Substitutions in a nanobody modelled against a DUF1330 domain protein

The starting design was a 124-residue nanobody (VHH) that sat against a mostly helical face of a DUF1330 domain-containing protein from Actinomycetes. All structures and outcomes here were computed, and no affinity was measured.

Target sequence: MLPFRPAGVHTADYSNSVPNWHPCPVAAWVISEVEVLDDERAARYRELAQDSIARYGGRYLARSAVPAALEGRWPDERRLVIVEFPSMQRAREWYASPEYSAALAVRQEALARRLLLVESLE

Starting nanobody: QVKLEESGGGLVQAGGSLRLSCAASERTVRKSNMAWFRQAPGAEREFVAVIGRYPDNTYYADSVKGRFTISRDNAKVTVYLQMNNLKREDTAVYFCAVLRITWGGGTVEAEFYWGQGTQVTVSS

Folding the sequences together gives this model.
């Protein structure tokens, strides 16, 4: 807890002569509450979606998980998917991407969902 | 309202080539993802290829990689599908599609527009 890095911090070896120091973007979460309508089409959707997510730096934090409802109710047929992207901008790029467009074309017949995009705190 | 018109389908022998075209009615789709899907008799509509705003931003179904090439001409607002080394399983109605996404602060609108399709028949 003491100032362990006074010299290390001063080694601002990364001093920047241009004001292009920016805060690192905080992660973004895409949260999906999903009900499968057709198993075969849902499998095809998941393959296309997984590939698109990986291409845009996303990673699954939860995939088809069944939440335990500590309070309130969770519909039995619904599953939870959470994907973390490096930033809000990257998540938006993914959603609008050509790669994800292929998955979206199948989605309506494959599954019903609520899809949310939220920025994490840090 | 976006209208899409496919052309260039026809009958071709296996191993042959065809080039499909899809013209869009509105210039606003120049920034949109444009795609080809296909549907064989008795089968589900399936993804073939998609191209984003820029020419190198392409994505293909595994079944067509290396044989099909998607491209676009933004001046004409047209997307193309060059199909080489055609196989019997490529026989299908080919549909052009556009996905438009509009961001509105905390909301998004995503709309698909589809053409009427063009028949491709590959004979042995």
């Amino acid at each position: 807890m003491l100032p362990f890095r006074p010299a290390g911090v001063h080694t601002a070896d990364y001093s920047n002569s241009v004001p292009n120091w920016h805060p690192c973007p905080v992660a973004a979460w895409v949260i999906s509450e999903v009900e499968v309508l057709d198993d075969e089409r849902a499998a095809r959707y998941r393959e296309l979606a997984q590939d698109s997510i990986a291409r845009y730096g996303g990673r699954y934090l939860a995939r088809s998980a069944v939440p335990a409802a500590l309070e309130g109710r969770w519909p039995d047929e619904r599953r939870l998917v959470i994907v973390e992207f490096p930033s809000m901008q990257r998540a938006r790029e993914w959603y609008a991407s050509p790669e994800y467009s292929a998955a979206l074309a199948v989605r309506q017949e494959a599954l019903a969902r609520r899809l949310l995009l939220v920025e994490s705190l840090e | 309202q976006v209208k899409l018109e496919e052309s260039g389908g026809g009958l071709v022998q296996a191993g042959g080539s065809l080039r499909l075209s899809c013209a869009a009615s509105e210039r606003t789709v120049r920034k949109s993802n444009m795609a080809w899907f296909r549907q064989a008799p008795g089968a589900e509509r399936e993804f073939v290829a998609v191209i984003g705003r820029y020419p190198d931003n392409t994505y293909y179904a595994d079944s067509v990689k290396g044989r099909f090439t998607i491209s676009r001409d933004n001046a004409k607002v047209t997307v193309y599908l060059q199909m080489n080394n055609l196989k019997r399983e490529d026989t299908a109605v080919y549909f052009c599609a556009v996905l438009r996404i509009t961001w509105g602060g905390g909301t998004v609108e995503a709309e698909f527009y589809w053409g009427q399709g063009t028949q491709v028949t590959v004979s042995s």

Numbering is sequential along each chain, not by an antibody scheme. Nanobody N33, in CDR1, hydrogen-bonded to target S101 and the backbone of A96 and S97. CDR2 covered target P98 and reached D51, while CDR3 lay along R92, Y95, A96, S101, L104 and A105. Framework residues F37, F47 and W114 packed against target A102 and A105, and framework E44 formed a salt bridge with target R41. Every substitution was made in the nanobody, and each mutant was compared with its parent, the best design up to that point.

(1) Y59->R replaced a CDR2 tyrosine that hydrogen-bonded to target D51 and lay against R55, E99 and A102. Under this substitution, predicted affinity fell sharply, and no reliable complex emerged. Arginine might have paired with the acidic residues, but it probably lost the ring's flat packing and brought a positive charge near target R55.

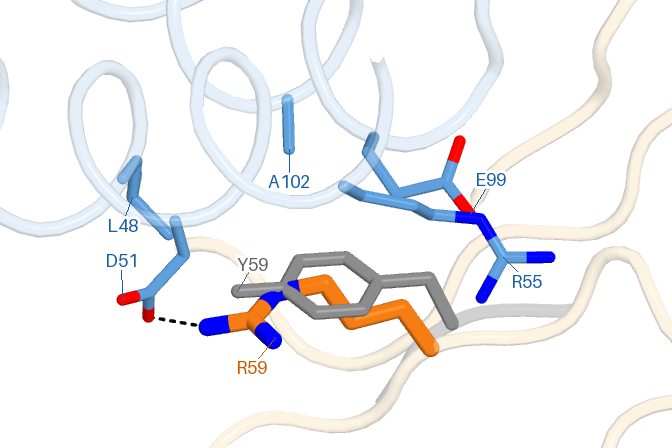
Y59->R near target D51, R55, E99 and A102, with the old side chain in gray, the new one in orange and the target in blue. Throughout, dashed lines are the polar contacts of just the one model drawn; the text counts only contacts that most of the models share.

(2) Y59->R was combined with L99->I, at a CDR3 leucine resting on target S101. The computed verdict was strongly detrimental, with the binding pose uncertain. Since Y59->R alone had done the same, little could be learned about isoleucine.

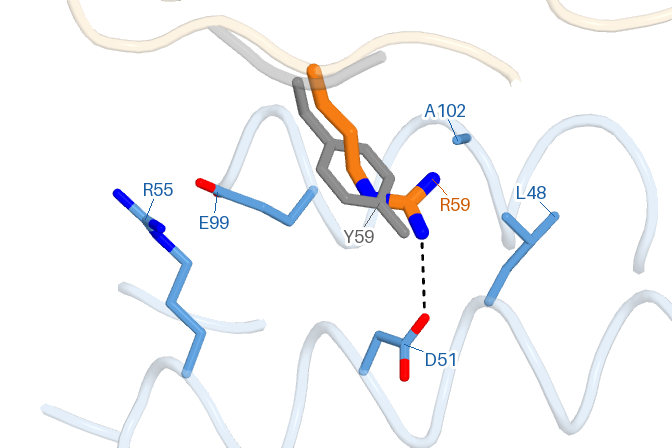
Y59->R beside target L48, D51, R55, E99 and A102.

(3) G52->E added an acidic side chain where CDR2 only grazed target P98. Engineered into the parent, it greatly loosened predicted binding and left no dependable pose. Glutamate may have lacked room beside the proline, or been repelled by target E99.

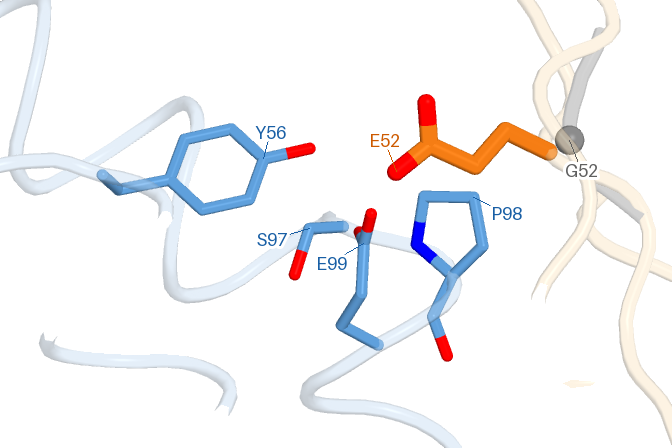
G52->E overlaid on the parent's pose, with target Y56, S97, P98 and E99.

(4) I51->V and G52->D altered two CDR2 residues at the edge of target P98. In CDR3, L99->P and F112->G replaced side chains touching target S101 and L104/A105, respectively. Predicted affinity dropped steeply, and the mutant could not be placed with confidence. Crowding at position 52, a proline-constrained backbone and the missing phenyl ring were all plausible causes.

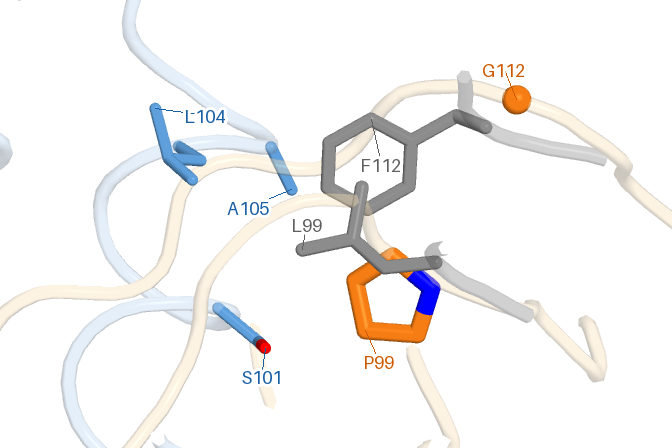
F112->G and L99->P on the parent's pose, near target S101, L104 and A105.

(5) N33->H and Y59->I replaced the hydrogen-bonding partners of target A96/S97/S101 and D51. They were accompanied in CDR3 by I101->V, against target Y95 and A96, and G105->A, which had no stable contact. The combination was predicted to be highly detrimental and gave no well-defined complex. Disturbing both polar anchors may have been responsible, although no substitution was isolated.

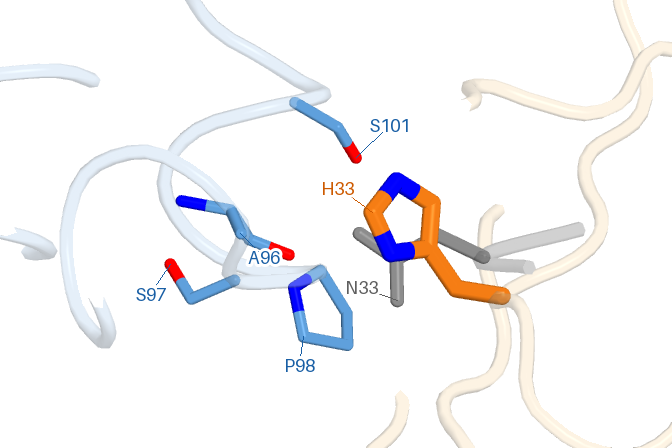
N33->H beside target A96, S97, P98 and S101.

(6) N33->K changed only the asparagine that bonded to target A96, S97 and S101 and packed against P98. In the parent background, it severely weakened modelled binding, and the orientation became uncertain. A short amide both donates and accepts hydrogen bonds, and a long, charged lysine probably could not reproduce that arrangement.

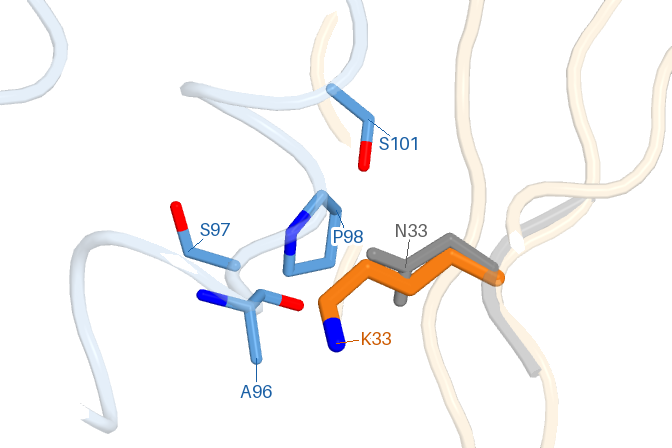
N33->K superposed on the parent's pose at target A96, S97, P98 and S101.

(7) L99->V and W103->F shrank CDR3 side chains that touched target S101 and R92/Y95, respectively. Under the pair, predicted affinity went down. Both positions kept their partners, and F103 also reached target A96. Nanobody N33 gained packing against target S101, and F47 against L48. These contacts did not explain the decline.

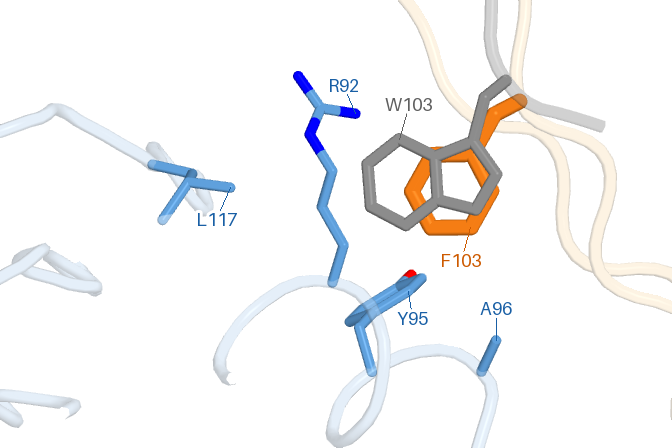
W103->F with target R92, Y95, A96 and L117.

(8) G52->Y and N57->F placed aromatic rings at CDR2 positions bordering target P98. Y59->V removed the hydroxyl bonded to target D51, and I101->L reshaped the contact with Y95 and A96. The computed effect was strongly unfavorable, and no trustworthy pose was found. Excess bulk near P98 or the loss of the tyrosine could each have contributed.

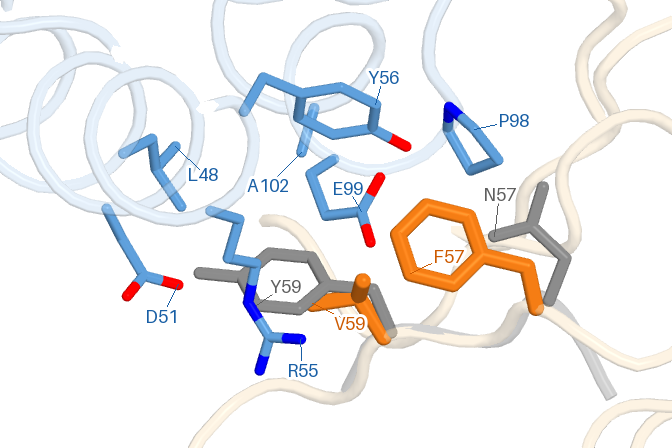
Y59->V and N57->F on the parent's pose, near target D51, R55, P98 and E99.

(9) W103->F was paired with V108->A, trimming two CDR3 residues that met target Y95, the tryptophan also touching R92. Introduced into the parent, they tightened predicted binding, and this mutant became the new parent. F103 and A108 kept those contacts, and the N33 and F47 gains of mutant 7 recurred. Smaller side chains may have let the loop settle around Y95. Because mutant 7 also carried F103, the difference between them lay in having A108, keeping L99, or both.

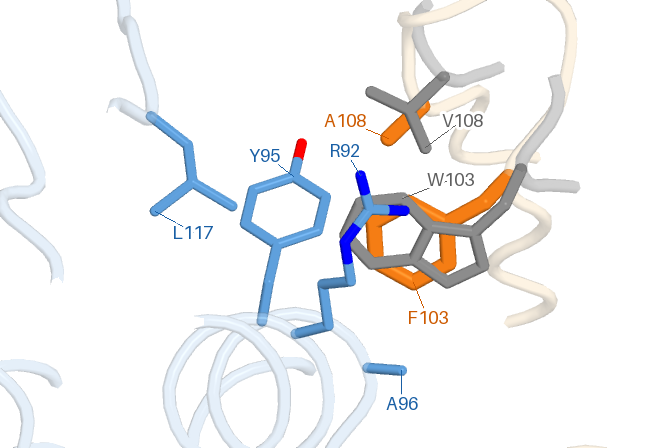
W103->F and V108->A beside target R92, Y95 and A96.

(10) Y59->M replaced the tyrosine contacting target D51 and E99, and F103->Y added a hydroxyl to the ring against R92 and Y95. Predicted affinity decreased. M59 still touched target E99 but could not bond to D51, and Y103 had no persistent contact. Nanobody F112 gained target S101, while F47 lost L48 and A108 lost Y95. The missing hydrogen bond and the poorer packing around Y95 may both have mattered.

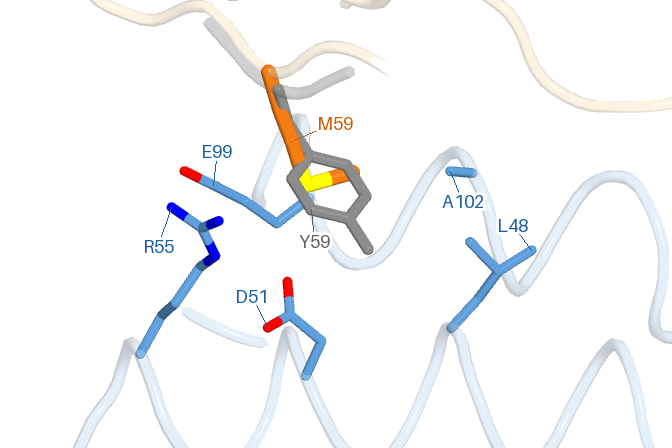
Y59->M among target L48, D51, R55, E99 and A102.

(11) G52->Y was tested alone, at the glycine skimming target P98. The computed verdict was heavily detrimental, with no credible placement. Acidic and aromatic replacements had now fared alike, suggesting that space or glycine's backbone freedom mattered more than charge.

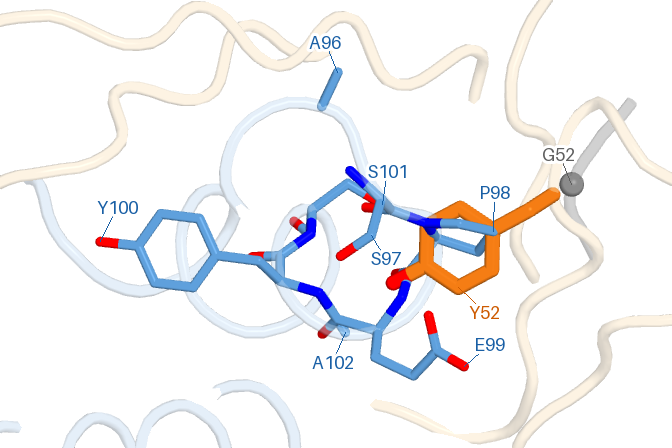
G52->Y overlaid on the parent's pose, with target A96 through A102.

(12) G106->R replaced a CDR3 glycine that had no lasting contact with the target. Built into the parent, it strengthened predicted binding and was carried forward. R106 made no lasting contact either, so the contacts offered no explanation. An effect on loop shape or overall charge was possible.

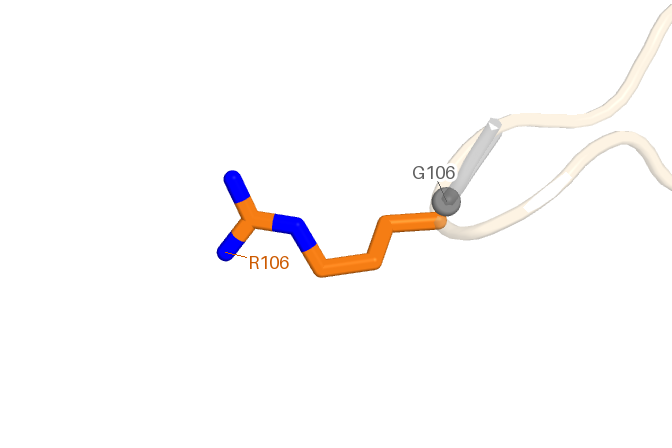
G106->R, with no target residue near enough to be drawn.

(13) N33->W replaced the asparagine bonded to target A96, S97 and S101, and F112->L reduced the side chain against L104 and A105. Under these substitutions, predicted affinity fell markedly, and the pose was unresolved. The bulky indole was the likelier cause, given mutant 6, but it was not tested separately.

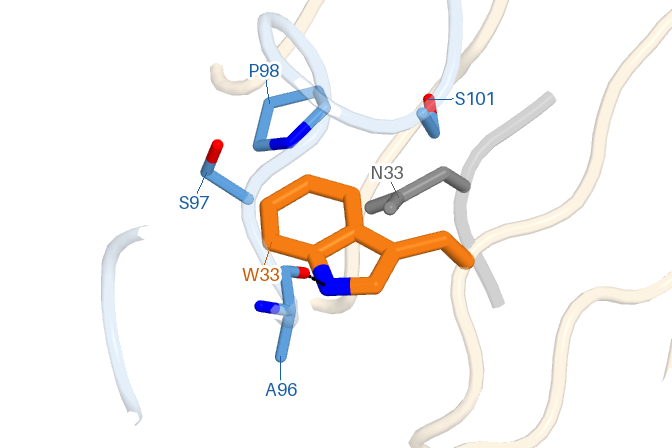
N33->W beside target A96, S97, P98 and S101.

(14) K31->G in CDR1 and G104->S in CDR3 changed residues without stable target contacts. L99->V and F112->I shortened side chains lying on target S101/A105 and L104/A105, respectively. The set was predicted to be beneficial, and all four were retained. V99 kept only target S101, I112 kept only A105, and G31 and S104 made no steady contact. Nanobody F37 gained target A102, I101 lost S101 and L104, and E44 lost packing against R44 and approached the like-charged E40. Compact side chains may have seated the helix differently, but the contacts did not clearly account for the gain. L99->V had also appeared in the less favorable mutant 7, so its own contribution remained unclear.

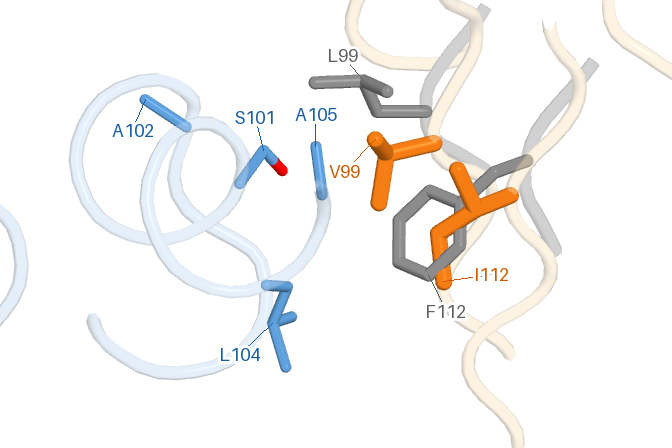
L99->V and F112->I against target S101, A102, L104 and A105.

(15) R53->K changed a CDR2 residue with no regular target contact, and V99->N put an amide against target S101. Engineered into the parent, the pair substantially loosened predicted binding. K53 made no steady contact and N99 still touched target S101, but nanobody N33 lost its hydrogen bond to that serine and A108 lost target Y95. The new amide may have disturbed the polar network around S101, although a role for K53 could not be excluded.

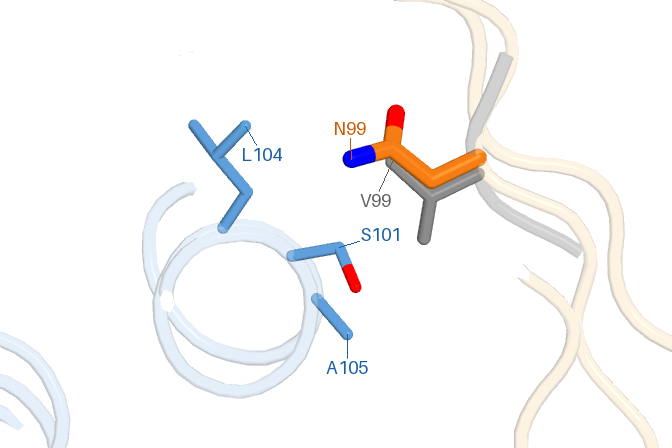
V99->N near target S101, L104 and A105.

Mutant 14 was the best design overall, with a confidently modelled interface and predicted binding far better than the start. It carried K31->G, L99->V, W103->F, G104->S, G106->R, V108->A and F112->I.

Final nanobody: QVKLEESGGGLVQAGGSLRLSCAASERTVRGSNMAWFRQAPGAEREFVAVIGRYPDNTYYADSVKGRFTISRDNAKVTVYLQMNNLKREDTAVYFCAVVRITFSGRTAEAEIYWGQGTQVTVSS

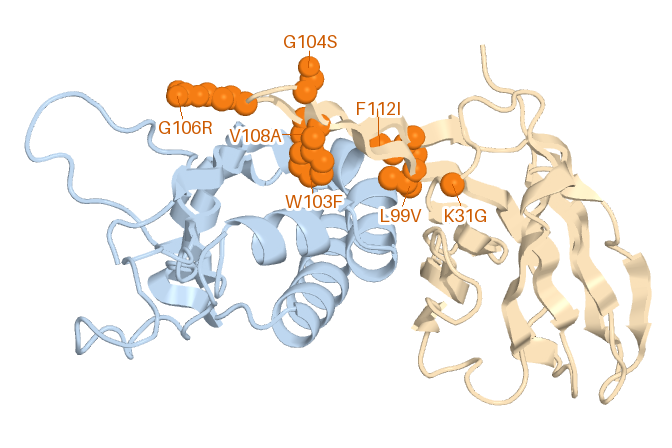
The final complex, with the target in pale blue, the nanobody in pale orange and the substituted side chains as orange spheres.

For this target, the predictions favored a short amide at nanobody position 33 to bond with target A96, S97 and S101, a tyrosine at 59 to reach target D51, and glycine at 52 beside target P98. Around target Y95, they favored nonpolar packing from I101, F103 and a small A108. Aliphatic V99 and I112 suited the target helix at S101 and A105 in the combination tested. Framework F37, F47 and W114 supplied further packing, and E44 paired with target R41, although none was varied. R106 was favored without a direct contact. The predictions argued against large or charged side chains at 33 and 52 and against replacing Y59. Less certainly, since they were tested only alongside other substitutions, they also disfavored added polar groups at 99 and 103.